# Minibinder variants against UPF0102 protein CMK05_11400

The target was UPF0102 protein CMK05_11400 from Hyphomonadaceae.

Target sequence: MPRGARQKAEAAGRFAEHYAEFILFLKGYRTLGRREKLPSGELDLVCRKGDLIVIVEVKKRKTFELGAEAVPASSWQRIGRAADLYLARGSGQYYNSDRRYDLFIVLPGLRFCHIHDAWRPDFPLTHG

Starting binder sequence: MAEQTRRPLKALIDMATDWGIDVEQLMAVFREVMEEHGQGIYRVDLEYDENGLVKEVHVKPKNQ

Predicted structure:
């Protein structure tokens, strides 16, 4: 029982992330990275829309309220640091791009809510 | 556009099928988002095999 339930929860999480990524693609976003593990934390989706870099956290929850509360400030801070490390790697071409931190909530019945600018760092975002 | 949409959509439909998620409901959501975001000139058609499972995904202009 526990093993099967864990596998099912893991598969549901993977579906939610793929679902979110495809919805974002239809909205004009392009994925730069997914499930990126950094020392400070993990990034669910790193996207761009034009020149804007959008860090998207994906949560599957029973209600909008539970989803909206799913990422506390401390988690956003770790995500912000992970985004810095991620964007500094490779070519670094996006490191100084404008950034937005979004929350994508997947709800029952294939509903979703895409919250733009769900978190802003305590300091201004770096200019692009 | 068609190739960038087709492969990920097929993968997502396969996951949905494995999980018992209503594929037609999924497609209804996608078509609505496509319409809202300037991609309403395209349609997505599903090709089914003899067992009723999705075999292939086609992305075409609506006037074809």
């Amino acid at each position: 029982m526990p093993r099967g339930a864990r596998q099912k929860a893991e598969a549901a999480g993977r579906f939610a992330e793929h679902y979110a990524e495809f919805i974002l693609f239809l909205k004009g976003y392009r994925t730069l990275g997914r499930r990126e593990k950094l020392p400070s934390g993990e990034l669910d989706l790193v996207c761009r829309k034009g020149d804007l870099i959008v860090i998207v956290e994906v949560k599957k929850r029973k209600t909008f309220e539970l989803g909206a509360e799913a990422v506390p400030a401390s988690s956003w801070q770790r995500i912000g640091r992970a985004a810095d490390l991620y964007l500094a790697r490779g070519s670094g071409q996006y490191y100084n791009s404008d950034r937005r931190y979004d929350l994508f909530i997947v709800l029952p019945g294939l509903r979703f809510c895409h919250i733009h600018d769900a978190w802003r760092p305590d300091f201004p975002l770096t200019h692009g | 556009m068609a190739e960038q949409t087709r492969r990920p959509l097929k993968a997502l439909i396969d996951m949905a099928t494995d999980w018992g998620i209503d594929v037609e409901q999924l497609m209804a959501v996608f078509r609505e988002v496509m319409e809202e975001h300037g991609q309403g000139i395209y349609r997505v058609d599903l090709e089914y095999d003899e067992n009723g499972l999705v075999k292939e995904v086609h992305v075409k202009p609506k006037n074809q």

All structures and binding outcomes here were predicted from models of the binder with its target, and none was measured.

1. The W19E/L26I variant was predicted to be less able to bind than the starting design. Binder Trp19, on the first helix, had lain against target Lys8, Ala11 and Ala12, whereas glutamate found no lasting partner. On the second helix, Ile26 kept target Leu110 but lost Tyr19. Either loss of nonpolar contact could have mattered.

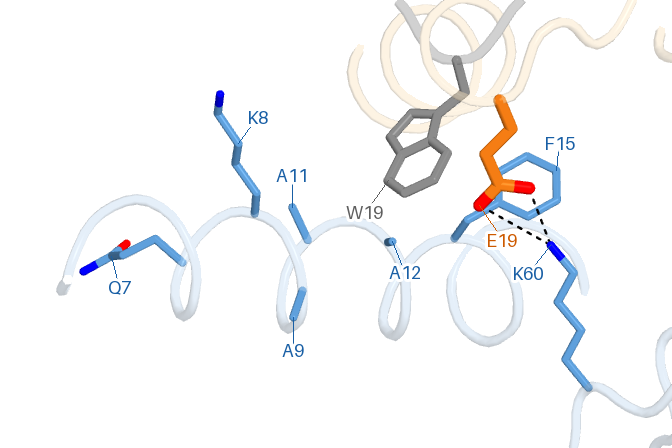
W19E, with the old side chain gray, the new one orange and target residues, including Lys8, Ala11 and Ala12, blue. In every panel, a dashed line is a polar contact in that particular model; a bond that most other predictions lack is treated as absent in the text.

2. With H37N/Q39L, modelled binding was far tighter than for the starting design. Binder Asn37, on the second helix, rested against target Lys27 as histidine had. In the following loop, Gln39 had only grazed target Leu26, while Leu39 packed against it. This hydrophobic pairing may explain the gain, although neither mutation was tested alone. Both were carried forward.

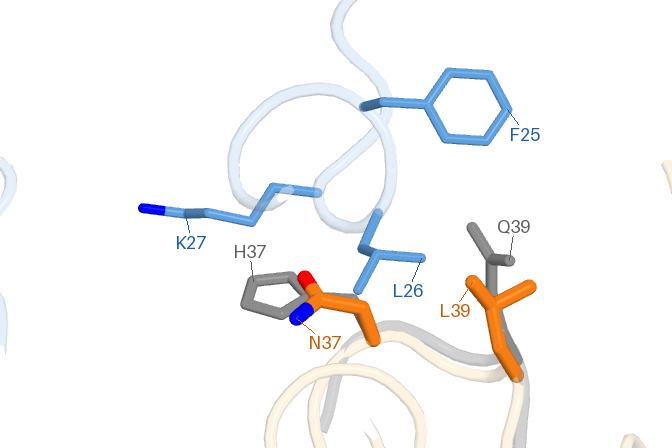
H37N/Q39L beside target Phe25, Leu26 and Lys27.

3. The I21W/D22K variant was computed to associate far less readily than the best design so far. In the binder loop between the helices, Ile21 had touched target Phe15 and Leu110, but Trp21 reached only Leu110. Lys22 lost the marginal contact that aspartate had with target Leu110. The bulky indole may have fitted poorly where isoleucine bridged the hydrophobic side chains.

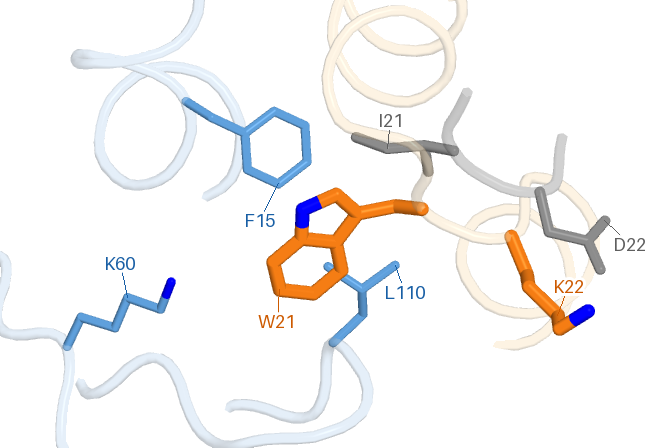
I21W/D22K beside target Phe15, Lys60 and Leu110.

4. Introducing Q4I/M15I lowered predicted binding. On the binder's first helix, Ile4 made fuller contact with target Phe25 than glutamine had, and Ile15 kept methionine's partners, target Phe15 and His18. The contacts did not explain the decline, though a β-branched residue may adapt to those rings less easily than flexible methionine.

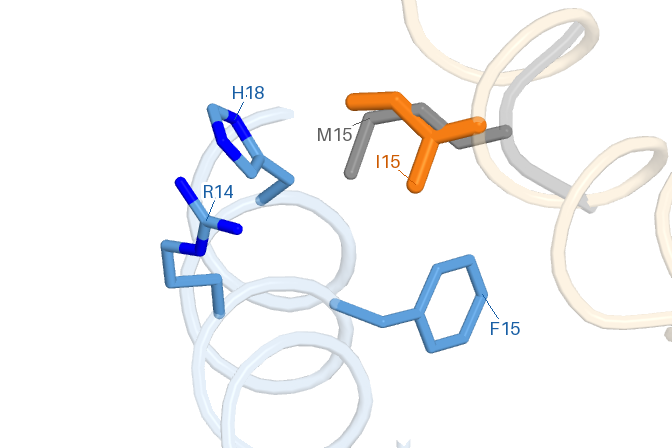
M15I beside target Arg14, Phe15 and His18.

5. M15Y/M34V was expected to leave the binder much less able to bind. Binder Met15 had lain against target Phe15 and His18, and Met34, on the second helix, against target Leu26. The variant could not be placed reliably, so its contacts were unknown. A rigid ring or a short branched side chain may have been a poor substitute for methionine.

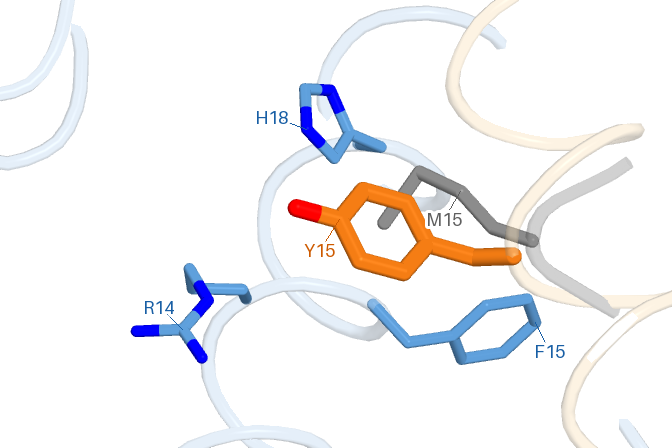
M15Y with target Arg14, Phe15 and His18.

6. With P8R/Q25I, predicted binding was far looser. On the first helix, binder Arg8 kept proline's contact with target Phe22 and added Phe25 and a salt bridge to Glu21, but lay near the like charge of target Arg34. On the second, Gln25 had hydrogen-bonded to the target Gly109 backbone and touched Leu110, while Ile25 only brushed both. Repulsion or the lost bond may have outweighed the gains, which included binder Met1 on target Phe25 and binder Val33 on target Ile23.

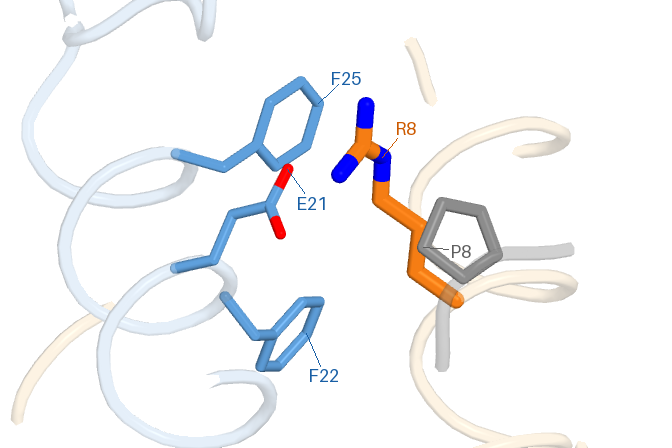
P8R beside target Glu21, Phe22 and Phe25.

7. The W19V/M34L variant was modelled as associating much less readily than the best design so far. Binder position 19 touched target Ala11 before and after, and position 34 likewise stayed on target Leu26, so the contacts offered no explanation. Valine's small size and weak helix preference were possible causes, as was the altered shape at position 34.

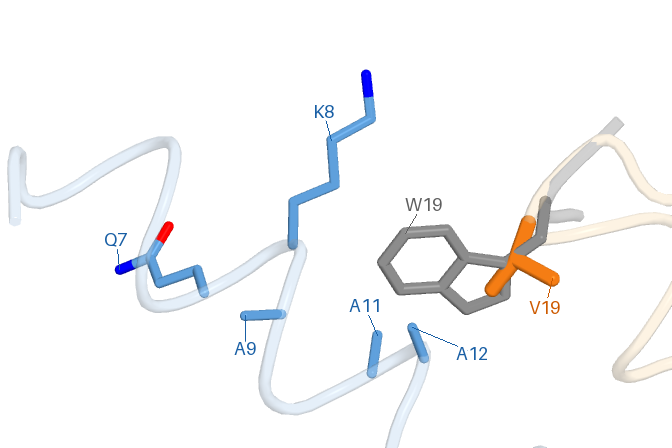
W19V near target Lys8, Ala11 and Ala12.

8. Introducing L9I/V33L reduced computed binding. Binder Ile9, on the first helix, stayed against target Phe22. On the second, Leu33 added target Ile23 to valine's partners, Leu26 and Phe112. However, binder Phe30 lost target Ile23 and Leu26, and binder Ala16 lost target Phe15. The longer leucine may have displaced its neighbour one helical turn away.

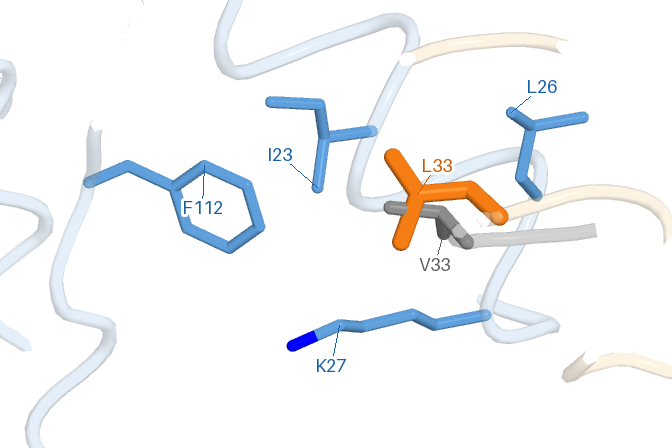
V33L among target Ile23, Leu26, Lys27 and Phe112.

9. Q25Y/N37K was predicted to leave the binder far less able to bind. Binder Tyr25 lost glutamine's hydrogen bond to target Gly109 and its contact with Leu110. Lys37 left target Lys27 to lie against Phe112 and hydrogen-bond to its backbone. The binder shifted, gaining first-helix contacts with target His18 and Glu21, while its Leu12 lost target Phe22 and its Ala16 and Ile21 lost target Phe15. Losing a polar anchor, or placing lysine near lysine, could have prompted the move.

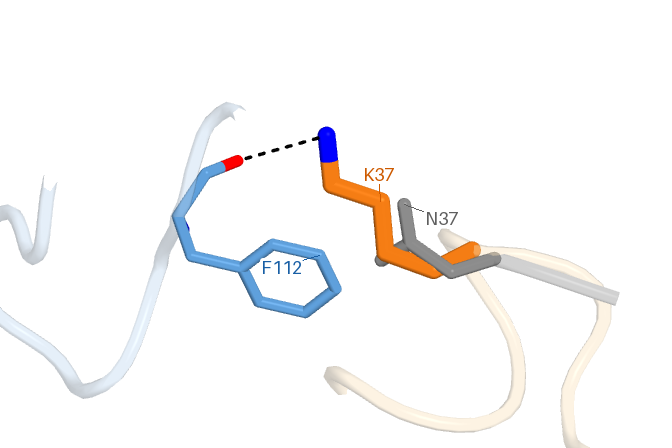
N37K beside target Phe112, with the old binder laid onto the new pose.

10. With V33L/M34F, modelled binding was much looser. Binder Leu33 again added target Ile23, and Phe34 replaced methionine against target Leu26. Binder Met1 gained target Phe25, but binder Phe30 lost target Ile23 and Leu26, and binder Ala16 lost target Phe15. The same losses in variant 8 suggested that V33L caused the rearrangement, and the phenylalanine may have added crowding.

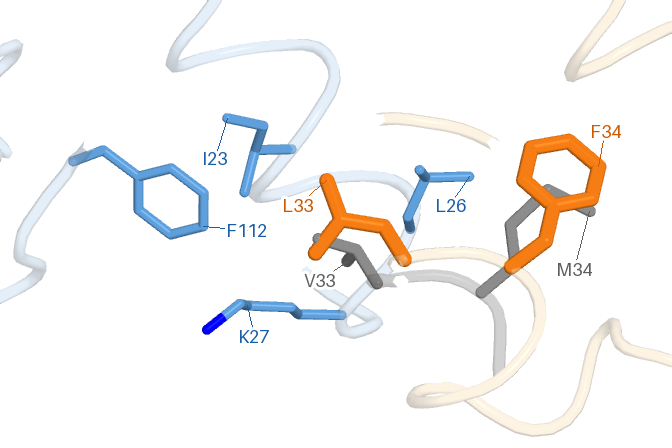
V33L/M34F among target Ile23, Leu26, Lys27 and Phe112.

11. The W19V/V29M variant was expected to associate far less readily than the best design so far. Binder Val19 lost tryptophan's contact with target Ala11. On the second helix, Val29 had skimmed target Tyr19, Ile23, Leu110 and Phe112, whereas Met29 settled on Gly109 and Leu110. The binder moved, gaining contacts that included a salt bridge from its Glu32 to target Arg111. Its Thr5 and Leu12 lost target Phe22 and its Met15 lost target His18, which may have cost more.

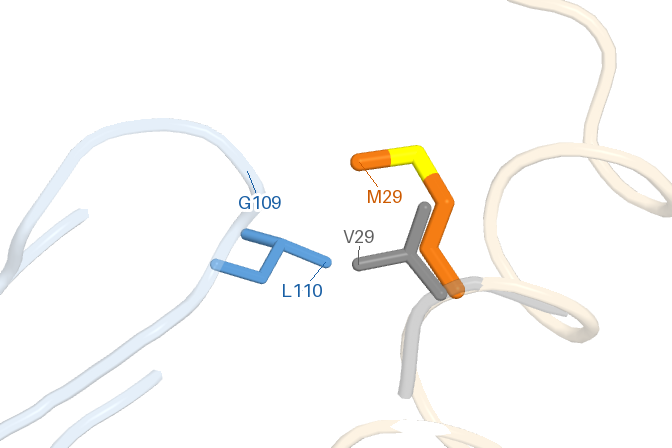
V29M beside target Gly109 and Leu110, with the old binder laid onto the new pose.

12. Introducing I21R/N37H sharply lowered predicted binding. Binder Arg21 kept target Phe15, lost Leu110 and brought a positive charge close to target Lys60, plausibly a poor exchange for isoleucine. His37 restored the starting residue and still touched target Lys27, but its share of the decline could not be separated.

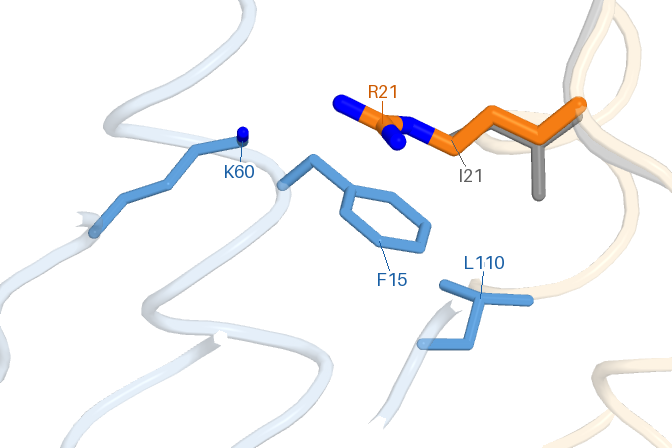
I21R beside target Phe15, Lys60 and Leu110.

13. T5Y/N37D was computed to leave the binder less able to bind. On the first helix, Tyr5 traded threonine's contact with target Phe22 for Phe25 and Leu26. Binder Asp37 stayed against target Lys27 and formed a salt bridge with it. Binder Gln25 and Val33 also gained packing with target Gly109 and Lys27, respectively. These gains left the result unexplained, although exposed salt bridges often contribute little.

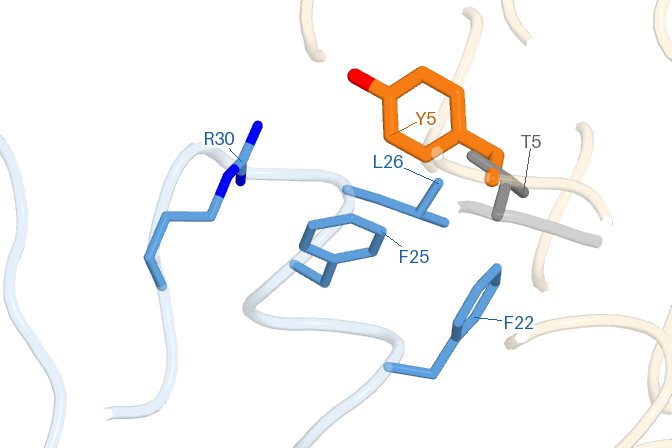
T5Y near target Phe22, Phe25, Leu26 and Arg30.

14. With L9Y/L26K, predicted binding was far looser. Binder Leu9 had rested on target Phe22, and binder Leu26 on target Tyr19 and Leu110. No dependable arrangement of the new complex emerged. Burying lysine in a hydrophobic patch would probably be costly, and tyrosine may have been too large at position 9.

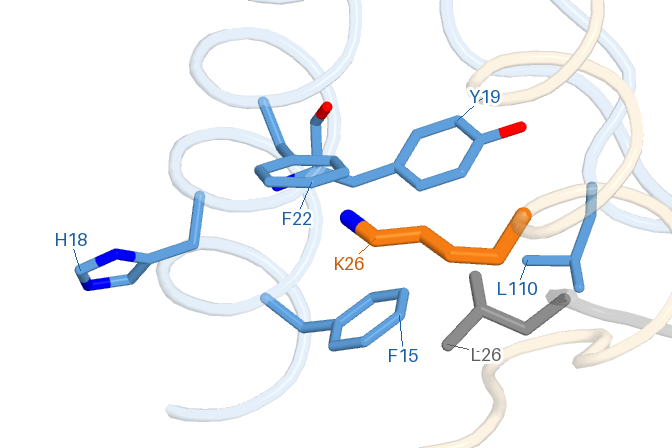
L26K near target Phe15, Tyr19 and Leu110, with the variant laid onto the earlier design's pose.

15. The Q4M/L26F variant was modelled as associating much less readily than the best design so far. Binder Met4 lost glutamine's faint contact with target Phe25, while Phe26 kept target Leu110 but exchanged Tyr19 for Phe15. The binder shifted, perhaps to accommodate the ring. Despite new contacts with target His18, Glu21 and Leu110, its Leu12, Met15 and Ala16 came away from target Phe22, His18 and Phe15, respectively.

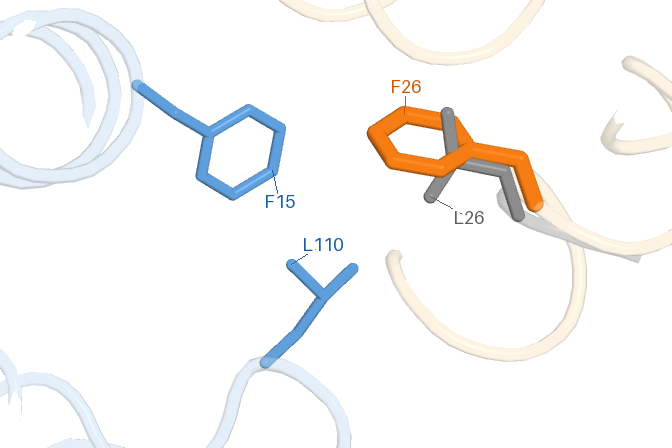
L26F beside target Phe15 and Leu110, with the old binder laid onto the new pose.

16. Introducing T5I raised predicted binding. Binder Thr5 had packed against target Phe22, while Ile5 only lightly touched Phe22, Phe25 and Leu26. The added packing came on the second helix, where binder Gln25, Val29 and Val33 met target Gly109, Phe112 and Ile23, respectively. A nonpolar residue at this hydrophobic edge may have helped the whole binder settle. T5I was carried forward.

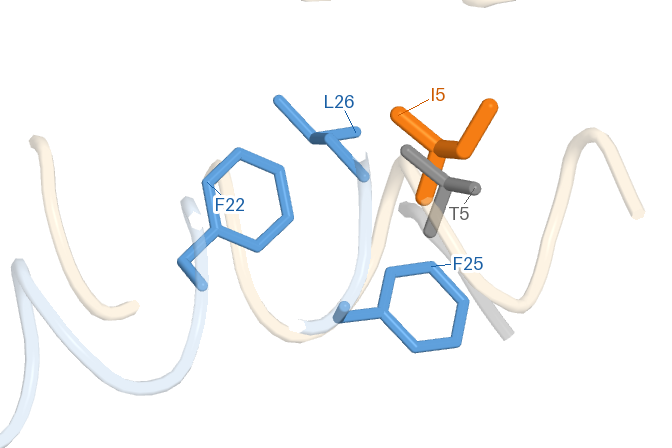
T5I near target Phe22, Phe25 and Leu26.

17. W19L/F30V was expected to leave the binder better able to bind. Binder Leu19 kept tryptophan's contacts with target Ala11 and Phe15. Phe30 had touched target Tyr19, Phe22, Ile23 and Leu26, but Val30 retained only Phe22, and binder Gln25 packed less closely against target Gly109. The contacts did not explain the gain, though leucine's helix preference or reduced crowding at position 30 might. Both mutations were carried forward.

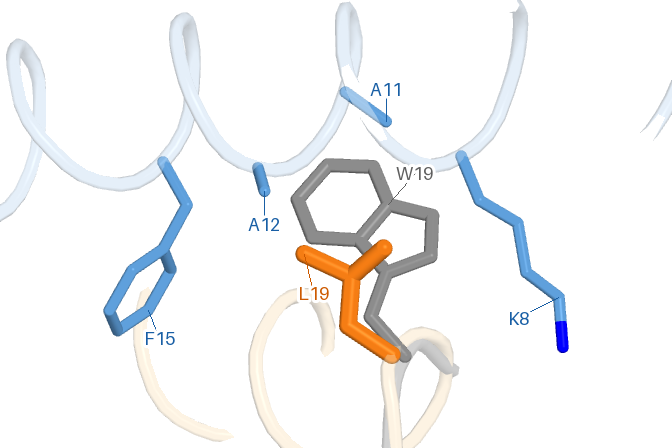
W19L near target Lys8, Ala11, Ala12 and Phe15.

18. With D22L, modelled binding stayed about the same. Binder Asp22 had grazed target Leu110 from the loop, and leucine made no lasting contact. Binder Gln25 also lost its hydrogen bond to target Gly109 and its contact with Leu110, suggesting that these were not essential in this design. D22L was not kept.

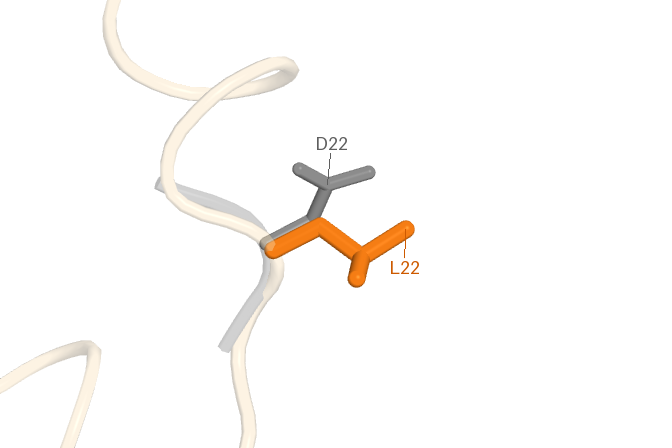
D22L, with no target residue close enough to be drawn.

The best design overall was variant 17, which carried T5I/W19L/F30V/H37N/Q39L. It was predicted to bind far better than the starting design, and its interface was modelled with confidence.

Final binder sequence: MAEQIRRPLKALIDMATDLGIDVEQLMAVVREVMEENGLGIYRVDLEYDENGLVKEVHVKPKNQ

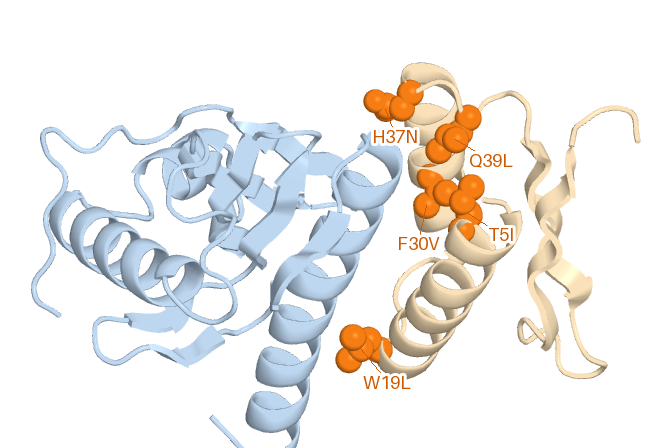
The final complex, with the target pale blue, the binder pale orange and the side chains that differ from the start as orange spheres.

The predictions favored a mostly aliphatic binder face laid across the target's aromatic-rich helix. On the binder's first helix, Pro8 and Leu9 met target Phe22, and Leu12 spanned target Phe15, His18, Tyr19 and Phe22. Flexible Met15, small Ala16, Leu19 and the loop residue Ile21 gathered around target Phe15. On the second helix, binder Leu26 bridged target Tyr19 and Leu110, while compact valines at 29, 30 and 33 together covered target Phe22, Ile23, Leu26, Leu110 and Phe112.

At the edges, the models favored nonpolar Ile5, with Met34 and Leu39 against target Leu26, and neutral polar side chains at binder positions 25 and 37, beside the target Gly109 backbone and Lys27. They disfavored variants with positive charge at binder positions 8, 21, 26 or 37, new aromatic rings at 5, 9, 15, 21, 25, 26 or 34, longer side chains at 29 or 33, and glutamate or valine at 19. Each of those mutations came paired with another, so the individual cautions remain inferences.